Scientist: The target is OsmC, an osmotically inducible protein from the Bacteroidota/Chlorobiota group, and the sequence may be one domain of it.
Target sequence: MGNGEAFSPTDLFATSLGICGITTIAIKMKDMDINFDNTAVRVEKHMTTDLPRKVAKVIVEYTFAQRINELYRDTIRKIAESCPVALSISPEVEKVYIYNFPDQLPLRFDFEIISPLSASTFI
The starting binder is a nanobody, with residues numbered sequentially along the chain: EVQLQASGGGLVQAGGSLRLSCAASRSIRKIHITGWYRQAPGKQRELVASINDKGKTAYPDSVKGRFAISRDNAENTVYLQMNSLKPEDTAVYYCNTFLPTGDNFWGQGTQVTVSS

Predicted starting complex, target first:
Amino acid sequence: MGNGEAFSPTDLFATSLGICGITTIAIKMKDMDINFDNTAVRVEKHMTTDLPRKVAKVIVEYTFAQRINELYRDTIRKIAESCPVALSISPEVEKVYIYNFPDQLPLRFDFEIISPLSASTFI
Amino acid sequence: EVQLQASGGGLVQAGGSLRLSCAASRSIRKIHITGWYRQAPGKQRELVASINDKGKTAYPDSVKGRFAISRDNAENTVYLQMNSLKPEDTAVYYCNTFLPTGDNFWGQGTQVTVSS
Repeated sequence: MGNGEAFSPTDLFATSLGICGITTIAIKMKDMDINFDNTAVRVEKHMTTDLPRKVAKVIVEYTFAQRINELYRDTIRKIAESCPVALSISPEVEKVYIYNFPDQLPLRFDFEIISPLSASTFI
Repeated sequence: EVQLQASGGGLVQAGGSLRLSCAASRSIRKIHITGWYRQAPGKQRELVASINDKGKTAYPDSVKGRFAISRDNAENTVYLQMNSLKPEDTAVYYCNTFLPTGDNFWGQGTQVTVSS
């Protein structure tokens, strides 16, 4: 419980996916002259609209604070998407990854898919 | 598991050239990316050249135009040609390679010393 607010168990589930990805990147690319400090992690959780109630989709968005060598960007994506949490959750959960590198920020960077039943976590 | 053998270091006068080699101990059907790094005493390790499986290269400004990375697929070896060497290039040079799985491996360092 943060500042008296509670994350639901499924919020923690979704957040774990986002944190696992960036943590795994930082560990595997230690000492590689790539700075992952202050990377923003945004997570959206989308529940099923029909029964049974479960997590249907998790959107993980990374915004890197520093320029990253273009040749390593595909490697970064592969590492995040194969982190231990990503490999451990049900394949029925749709995982969507968005990567914002400083010189490639999308023009439509917004949160259009926020509903009353969705949650966003900014870390 | 991949073992990397870095070689070709030595002592050279400023303005001179050296070629480093990074040989993989096993045939790798697909190497995703290889990078050369250097670390001087008391400094952080820094990337000086990278090459991916399609032959695209990248260099920081500090070495651009002086260093050239290349790959010999038949020998599973990546080379770093270093020209117009400066005393500031003095460091231990390391190679690193990533497999498609995201696993990566470091070679042992080779010392490059550039005298003025």
Every structure and every outcome discussed here is computed, not measured. What does Asn52Ile, in CDR2, do?

Colleague: This design ranks worse than the starting binder, so that binder remains the reference. In the reference, Asn52 only grazes the target's Leu71. With isoleucine, the model finds no dependable placement for the nanobody, so there are no new contacts to compare. The old contact is too slight to explain the drop.

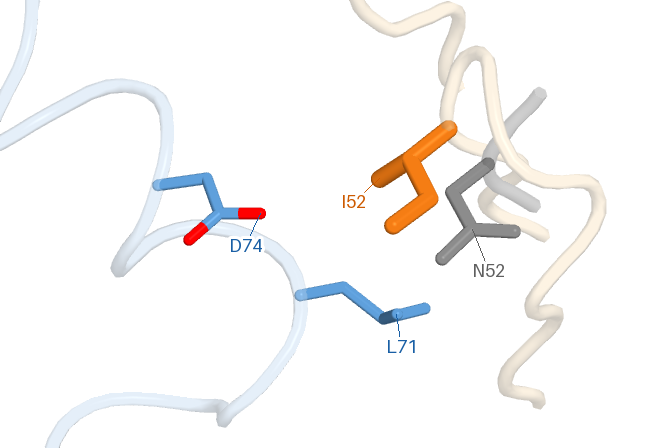
Close-up of Asn52Ile with target residues Leu71 and Asp74; the old side chain is gray, the new one orange and the target's residues blue. Only one of the repeated predictions is pictured each time, with dashes for its possible hydrogen bonds; the discussion ignores those that don't recur across predictions.

Scientist: And His32Arg, in CDR1?

Colleague: It is predicted to weaken binding, and the reference stays as it was. His32 hydrogen-bonds to the target's Thr75 and lies against it. With arginine, the placement is no longer reliable. A likely reason is size and charge: arginine is longer and positively charged, and may not fit where the smaller histidine does.

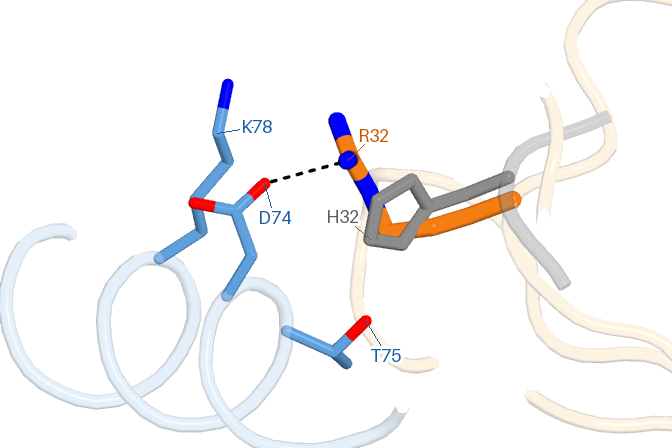
Close-up of His32Arg with target residues Asp74, Thr75 and Lys78.

Scientist: Take a double replacement, Ile33Arg/Gly102Val, one in CDR1 and one in CDR3.

Colleague: The design falls far behind in the prediction, and the reference is kept. Ile33 sits against the target's Leu71 and Tyr72, while Gly102 skims Lys28 and Ile79. The variant has no trustworthy pose. Putting arginine's charge against a largely nonpolar patch is a plausible cost, but Val102 arrives at the same time, so the blame can't be assigned.

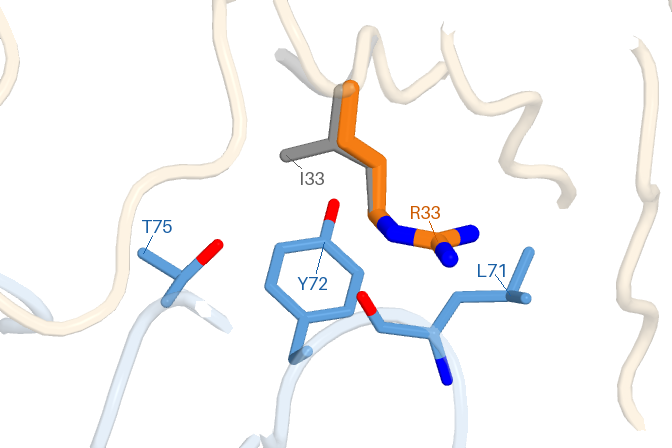
Close-up of Ile33Arg, laid onto the earlier design's pose, with target residues Leu71, Tyr72 and Thr75.

Scientist: What about Ser50Asp/Phe98Glu, in CDR2 and CDR3?

Colleague: By the score it is greatly inferior, so the reference doesn't change. Ser50 hydrogen-bonds to the target's Asn69. Phe98 nestles among Met29, Met32, Tyr72 and Thr75. Once both are replaced, the model can't place the binder with confidence. Glutamate brings a negative charge to a mostly nonpolar pocket, which probably hurts, though the share due to Asp50 is unknown.

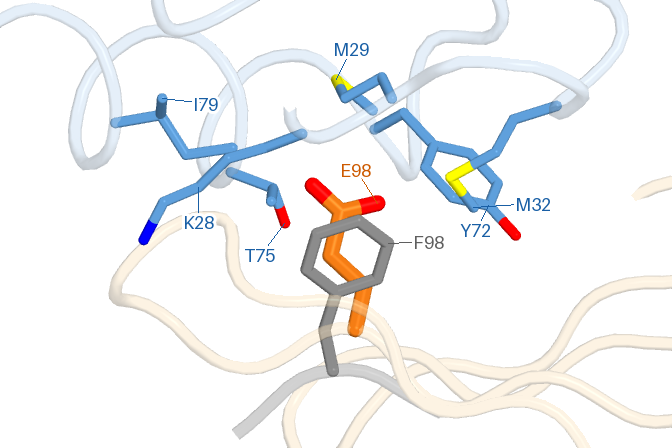
Close-up of Phe98Glu, laid onto the earlier design's pose, with target residues Lys28, Met29, Met32, Tyr72, Thr75 and Ile79.

Scientist: Now Ala58Tyr, in CDR2.

Colleague: This one comes out ahead in the prediction and becomes the reference. Ala58 makes a small contact with the target's Leu71, whereas Tyr58 lies against Asn69. Elsewhere, Ser50 now touches Tyr72 and Phe98 reaches Ile79. The gain probably reflects size: tyrosine offers the target far more surface than alanine's single methyl group.

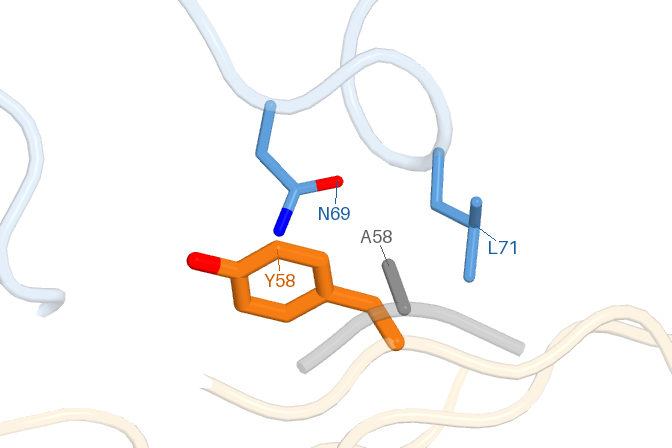
Close-up of Ala58Tyr with target residues Asn69 and Leu71.

Scientist: With Tyr58 in place, how does Phe98Met in CDR3 fare?

Colleague: It ranks better, and the reference now carries both Tyr58 and Met98. Met98 keeps the contacts with the target's Met29, Met32, Tyr72 and Thr75, but gives up the one with Ile79. The binder's Trp106 also loses its contact with Met32. Contacts are lost rather than gained, so they don't explain the improvement. They do show that a nonpolar side chain still fills this spot.

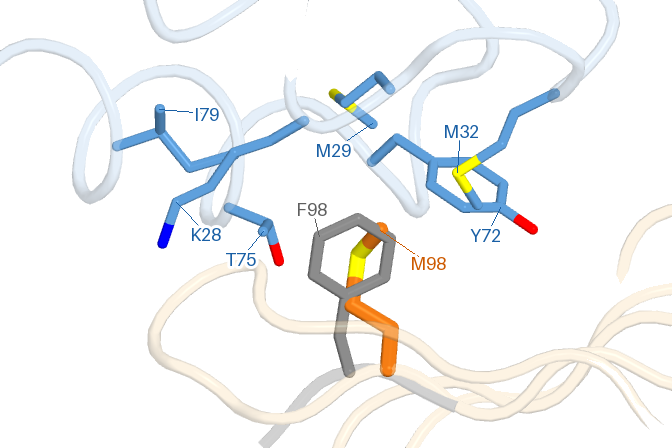
Close-up of Phe98Met with target residues Lys28, Met29, Met32, Tyr72, Thr75 and Ile79.

Scientist: Ile28Leu, in CDR1?

Colleague: It ranks about level with the reference, which is therefore retained. Neither Ile28 nor Leu28 has a steady contact with the target. The two side chains are also alike in size and polarity, so a flat result is unsurprising.

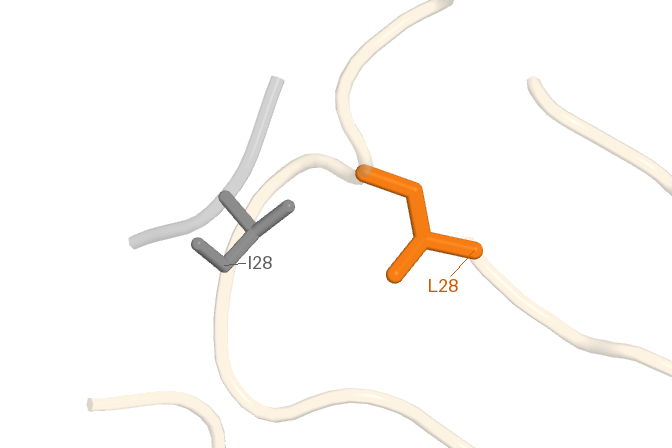
Close-up of Ile28Leu, with the old binder laid onto the new pose and no target residue close enough to be drawn.

Scientist: Consider two charge reversals in CDR2, Lys54Asp/Lys56Glu.

Colleague: Predicted binding is essentially unchanged, and the reference stands. Lys54 has no steady contact, and neither does Asp54. Lys56 forms a salt bridge with the target's Glu70 and rests on Leu71; Glu56 only brushes Leu71. Losing a salt bridge might be expected to cost something, yet no net penalty appears. Perhaps that bridge contributes little, or Asp54 offsets its loss; the pair can't tell us which.

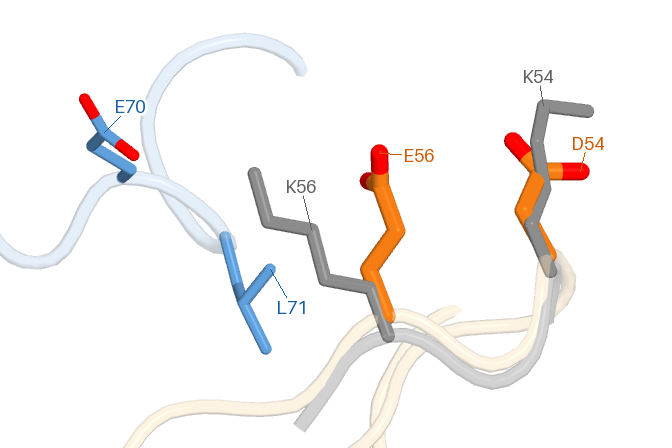
Close-up of Lys56Glu and Lys54Asp with target residues Glu70 and Leu71.

Scientist: Back to position 58, with Tyr58Lys.

Colleague: The design ranks far worse, so Tyr58 stays in the reference. There, Tyr58 covers the target's Asn69 and Leu71. With lysine, the model offers no pose worth trusting. Lysine has a long side chain too, so length alone doesn't seem to be enough. The likely loss is the broad aromatic ring, replaced by a flexible, charged chain.

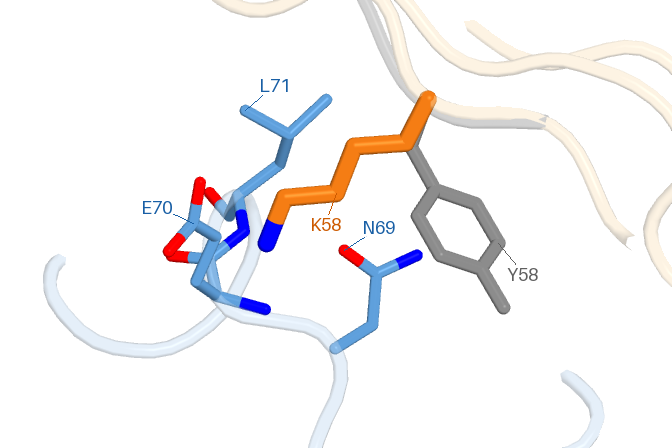
Close-up of Tyr58Lys, laid onto the earlier design's pose, with target residues Asn69, Glu70 and Leu71.

Scientist: Then Lys54Asp/Thr101Tyr, in CDR2 and CDR3.

Colleague: The pair is predicted to strengthen binding, and both replacements enter the reference. Asp54, like Lys54 before it, has no steady contact. Thr101 merely skims the target's Lys28 and Ile79, whereas Tyr101 lies against Lys78 and Ser82, and its backbone hydrogen-bonds to Lys28. The larger aromatic side chain probably helps by covering more of the helix, but this design alone doesn't separate the two changes.

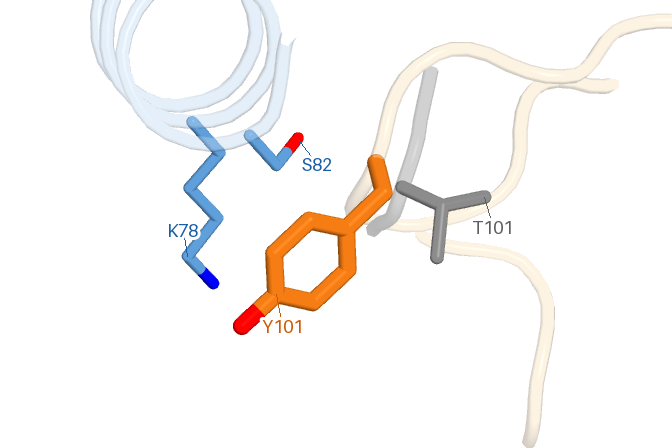
Close-up of Thr101Tyr with target residues Lys78 and Ser82.

Scientist: On that background, what does Ile33Pro do in CDR1?

Colleague: It comes out behind, and the reference is unchanged. Oddly, Pro33 touches both Leu71 and Tyr72 on the target, where Ile33 touches only Tyr72. Asn52 also gains Leu71, and Asn96 gains Met32. Against that, His32 loses its hydrogen bond to Thr75, Ser50 loses Tyr72 and Tyr101 loses Ser82. Proline's rigid ring may disturb the loop, so that a better local contact is paid for elsewhere.

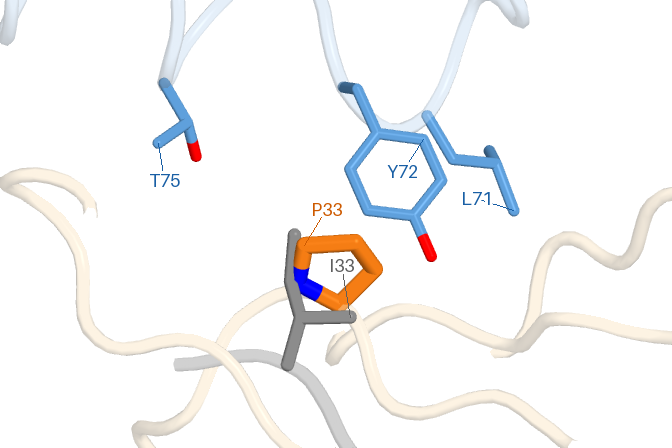
Close-up of Ile33Pro with target residues Leu71, Tyr72 and Thr75.

Scientist: Asp103Arg/Asn104Ser, both in CDR3?

Colleague: This design is inferior by the score, and the reference holds. Asp103 forms a salt bridge with the target's Lys28, and the side chain of Asn104 hydrogen-bonds to the backbone of that same lysine. Arg103 has no steady contact, and Ser104 just grazes Met32. Ser50 loses Tyr72 as well, though Asn96 gains Met32. Arginine and lysine are both positive, so repulsion is a reasonable suspect, but the two replacements come together and neither can be singled out.

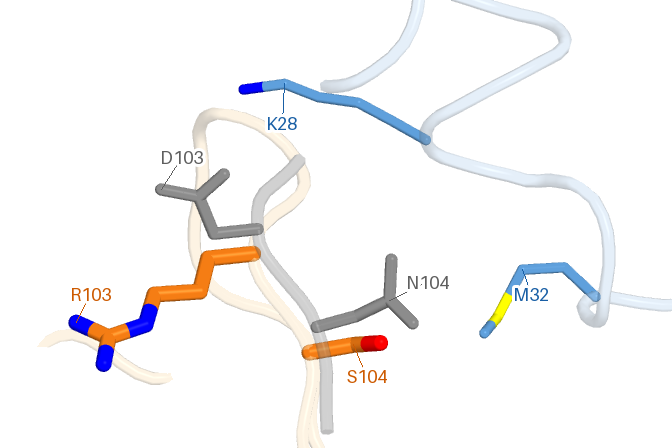
Close-up of Asn104Ser and Asp103Arg with target residues Lys28 and Met32.

Scientist: What happens with Tyr101Ser, in CDR3?

Colleague: Binding is predicted to weaken, so Tyr101 remains in the reference. Its contacts with the target's Lys78 and Ser82 and its backbone hydrogen bond to Lys28 give way to glancing touches on Lys28, Lys78 and Ile79. Serine is probably too small to cover that surface. Asp54 is present in both designs, so this comparison speaks for Tyr101 itself.

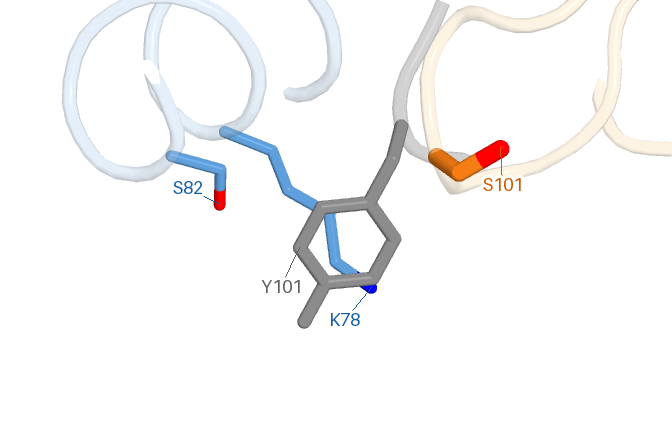
Close-up of Tyr101Ser with target residues Lys78 and Ser82.

Scientist: And a different aromatic there, in Thr57Gly/Tyr101Trp, which also changes CDR2?

Colleague: It ranks worse, leaving the reference in place. Trp101 keeps every contact Tyr101 has: the backbone hydrogen bond to the target's Lys28 and the contacts with Lys78 and Ser82. Position 57 only skims Leu71, with threonine or glycine alike. The contacts therefore don't explain the result, and it could come from either replacement.

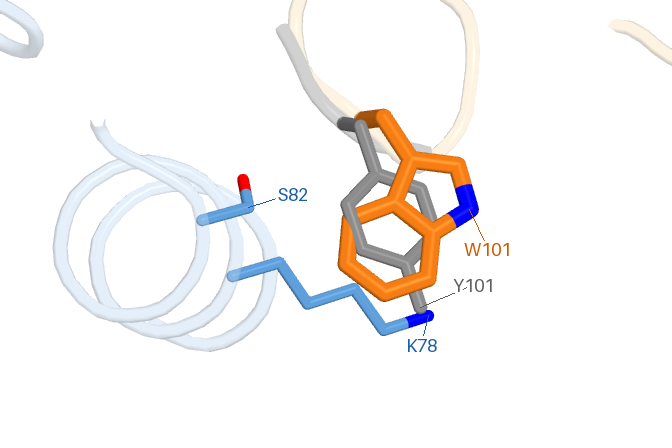
Close-up of Tyr101Trp with target residues Lys78 and Ser82.

Scientist: Ile33Met, in CDR1?

Colleague: It falls behind in the prediction, and Ile33 is retained in the reference. Met33 touches the target's Leu71 instead of Tyr72. Leu47 gains Leu71, Tyr58 gains a hydrogen bond to Asn69, and Asn104 gains Met32. In exchange, Ser50 loses Tyr72, and Met98 loses both Met29 and Tyr72. Methionine is nonpolar too, so polarity isn't the problem; the loosened hold of Met98 may be.

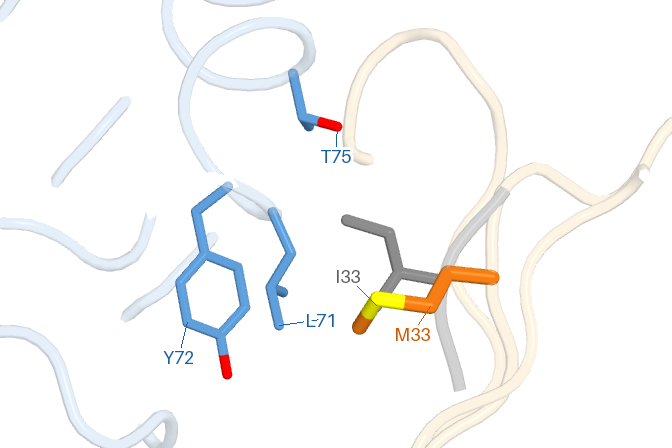
Close-up of Ile33Met with target residues Leu71, Tyr72 and Thr75.

Scientist: How about Tyr101Val, in CDR3?

Colleague: It is predicted to bind less well than the reference, which stays put. Val101 keeps the backbone hydrogen bond to the target's Lys28 but loses the contacts with Lys78 and Ser82. That suggests the backbone bond isn't sufficient, and that the tyrosine side chain earns its place through its reach and surface.

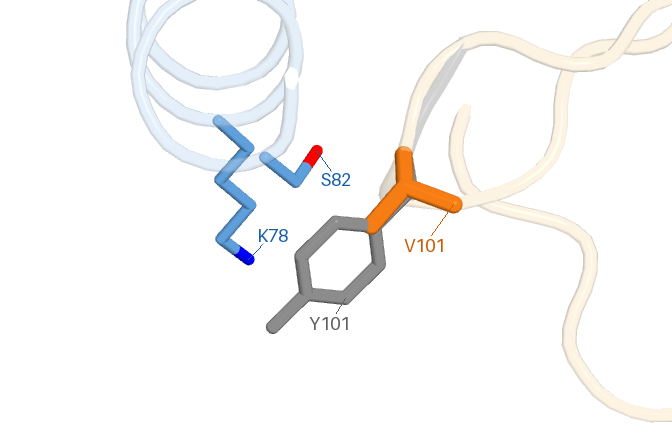
Close-up of Tyr101Val with target residues Lys78 and Ser82.

Scientist: Leu99Gln/Gly102Lys, both in CDR3?

Colleague: The design ranks far worse, and the reference is not replaced. Leu99 grazes the target's Thr75, and Gly102 grazes Lys28, Thr75 and Ile79. Gln99 and Lys102 both gain backbone hydrogen bonds to Lys28, yet the whole pose shifts. Tyr37 loses Met32 and its hydrogen bond to Tyr72, and Leu47 loses its backbone hydrogen bond to Asp33. Tyr37 picks up Asp31, Leu47 picks up Met32 and Ile33 picks up Thr75, evidently without making up the difference. Bulk and positive charge at position 102, close to the target's Lys28, may push the loop away, but Gln99 could also contribute.

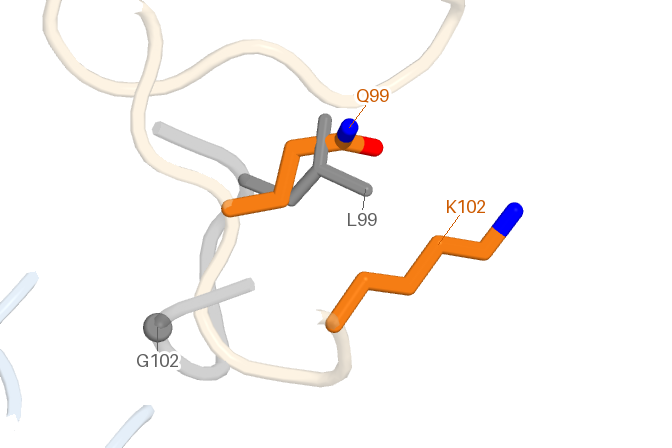
Close-up of Gly102Lys and Leu99Gln, with the old binder laid onto the new pose and no target residue close enough to be drawn.

Scientist: Which design stands as the overall best?

Colleague: The one carrying Lys54Asp/Ala58Tyr/Phe98Met/Thr101Tyr. It ranks far better than the starting binder, though its modelled interface is only moderately confident.
Best design: EVQLQASGGGLVQAGGSLRLSCAASRSIRKIHITGWYRQAPGKQRELVASINDDGKTYYPDSVKGRFAISRDNAENTVYLQMNSLKPEDTAVYYCNTMLPYGDNFWGQGTQVTVSS

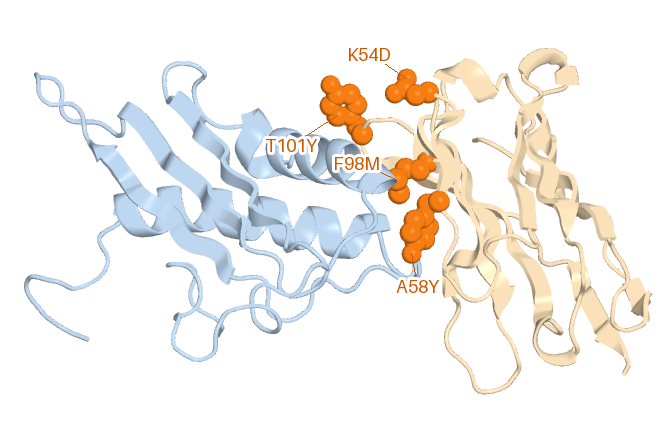
The whole final complex, with the target pale blue, the binder pale orange and the side chains that differ from the start shown as orange spheres.

Scientist: So what does this target want from a binder?

Colleague: The predictions favor a mostly nonpolar and aromatic centre with polar contacts around it. At 98, a nonpolar side chain suits the target's Met29, Met32 and Tyr72: methionine ranks above phenylalanine, and glutamate does badly alongside Asp50. At 33, isoleucine beats proline and methionine, and arginine fails in company with Val102.

Tyrosine is favored at 58, over both alanine and lysine, where it covers Asn69 and Leu71. It is also favored at 101, against Lys78 and Ser82. Serine and valine fall short there; tryptophan does too, but only in a design that also has Gly57.

Around Lys28, the predictions favor keeping Asp103 for its negative charge and Asn104 for its hydrogen bond, although those two were only replaced together. His32 is worth keeping beside Thr75. Tyr37, Leu47 and Trp106 support the modelled interface from the framework, but no replacement tests them directly.

Scientist: And what should be avoided?

Colleague: Charge against the nonpolar patch, and probably bulk at Gly102, though both designs that fill that position carry a second change. Asn52Ile also ranks worse, for reasons the contacts don't show. Positions 28 and 54 have no steady contact, so they look more tolerant: Leu28 changes little, and Asp54 sits in the best design without proven credit. More broadly, a new contact isn't a gain in itself. Several designs add contacts and still rank worse, because the predictions favor replacements that leave the rest of the interface in place.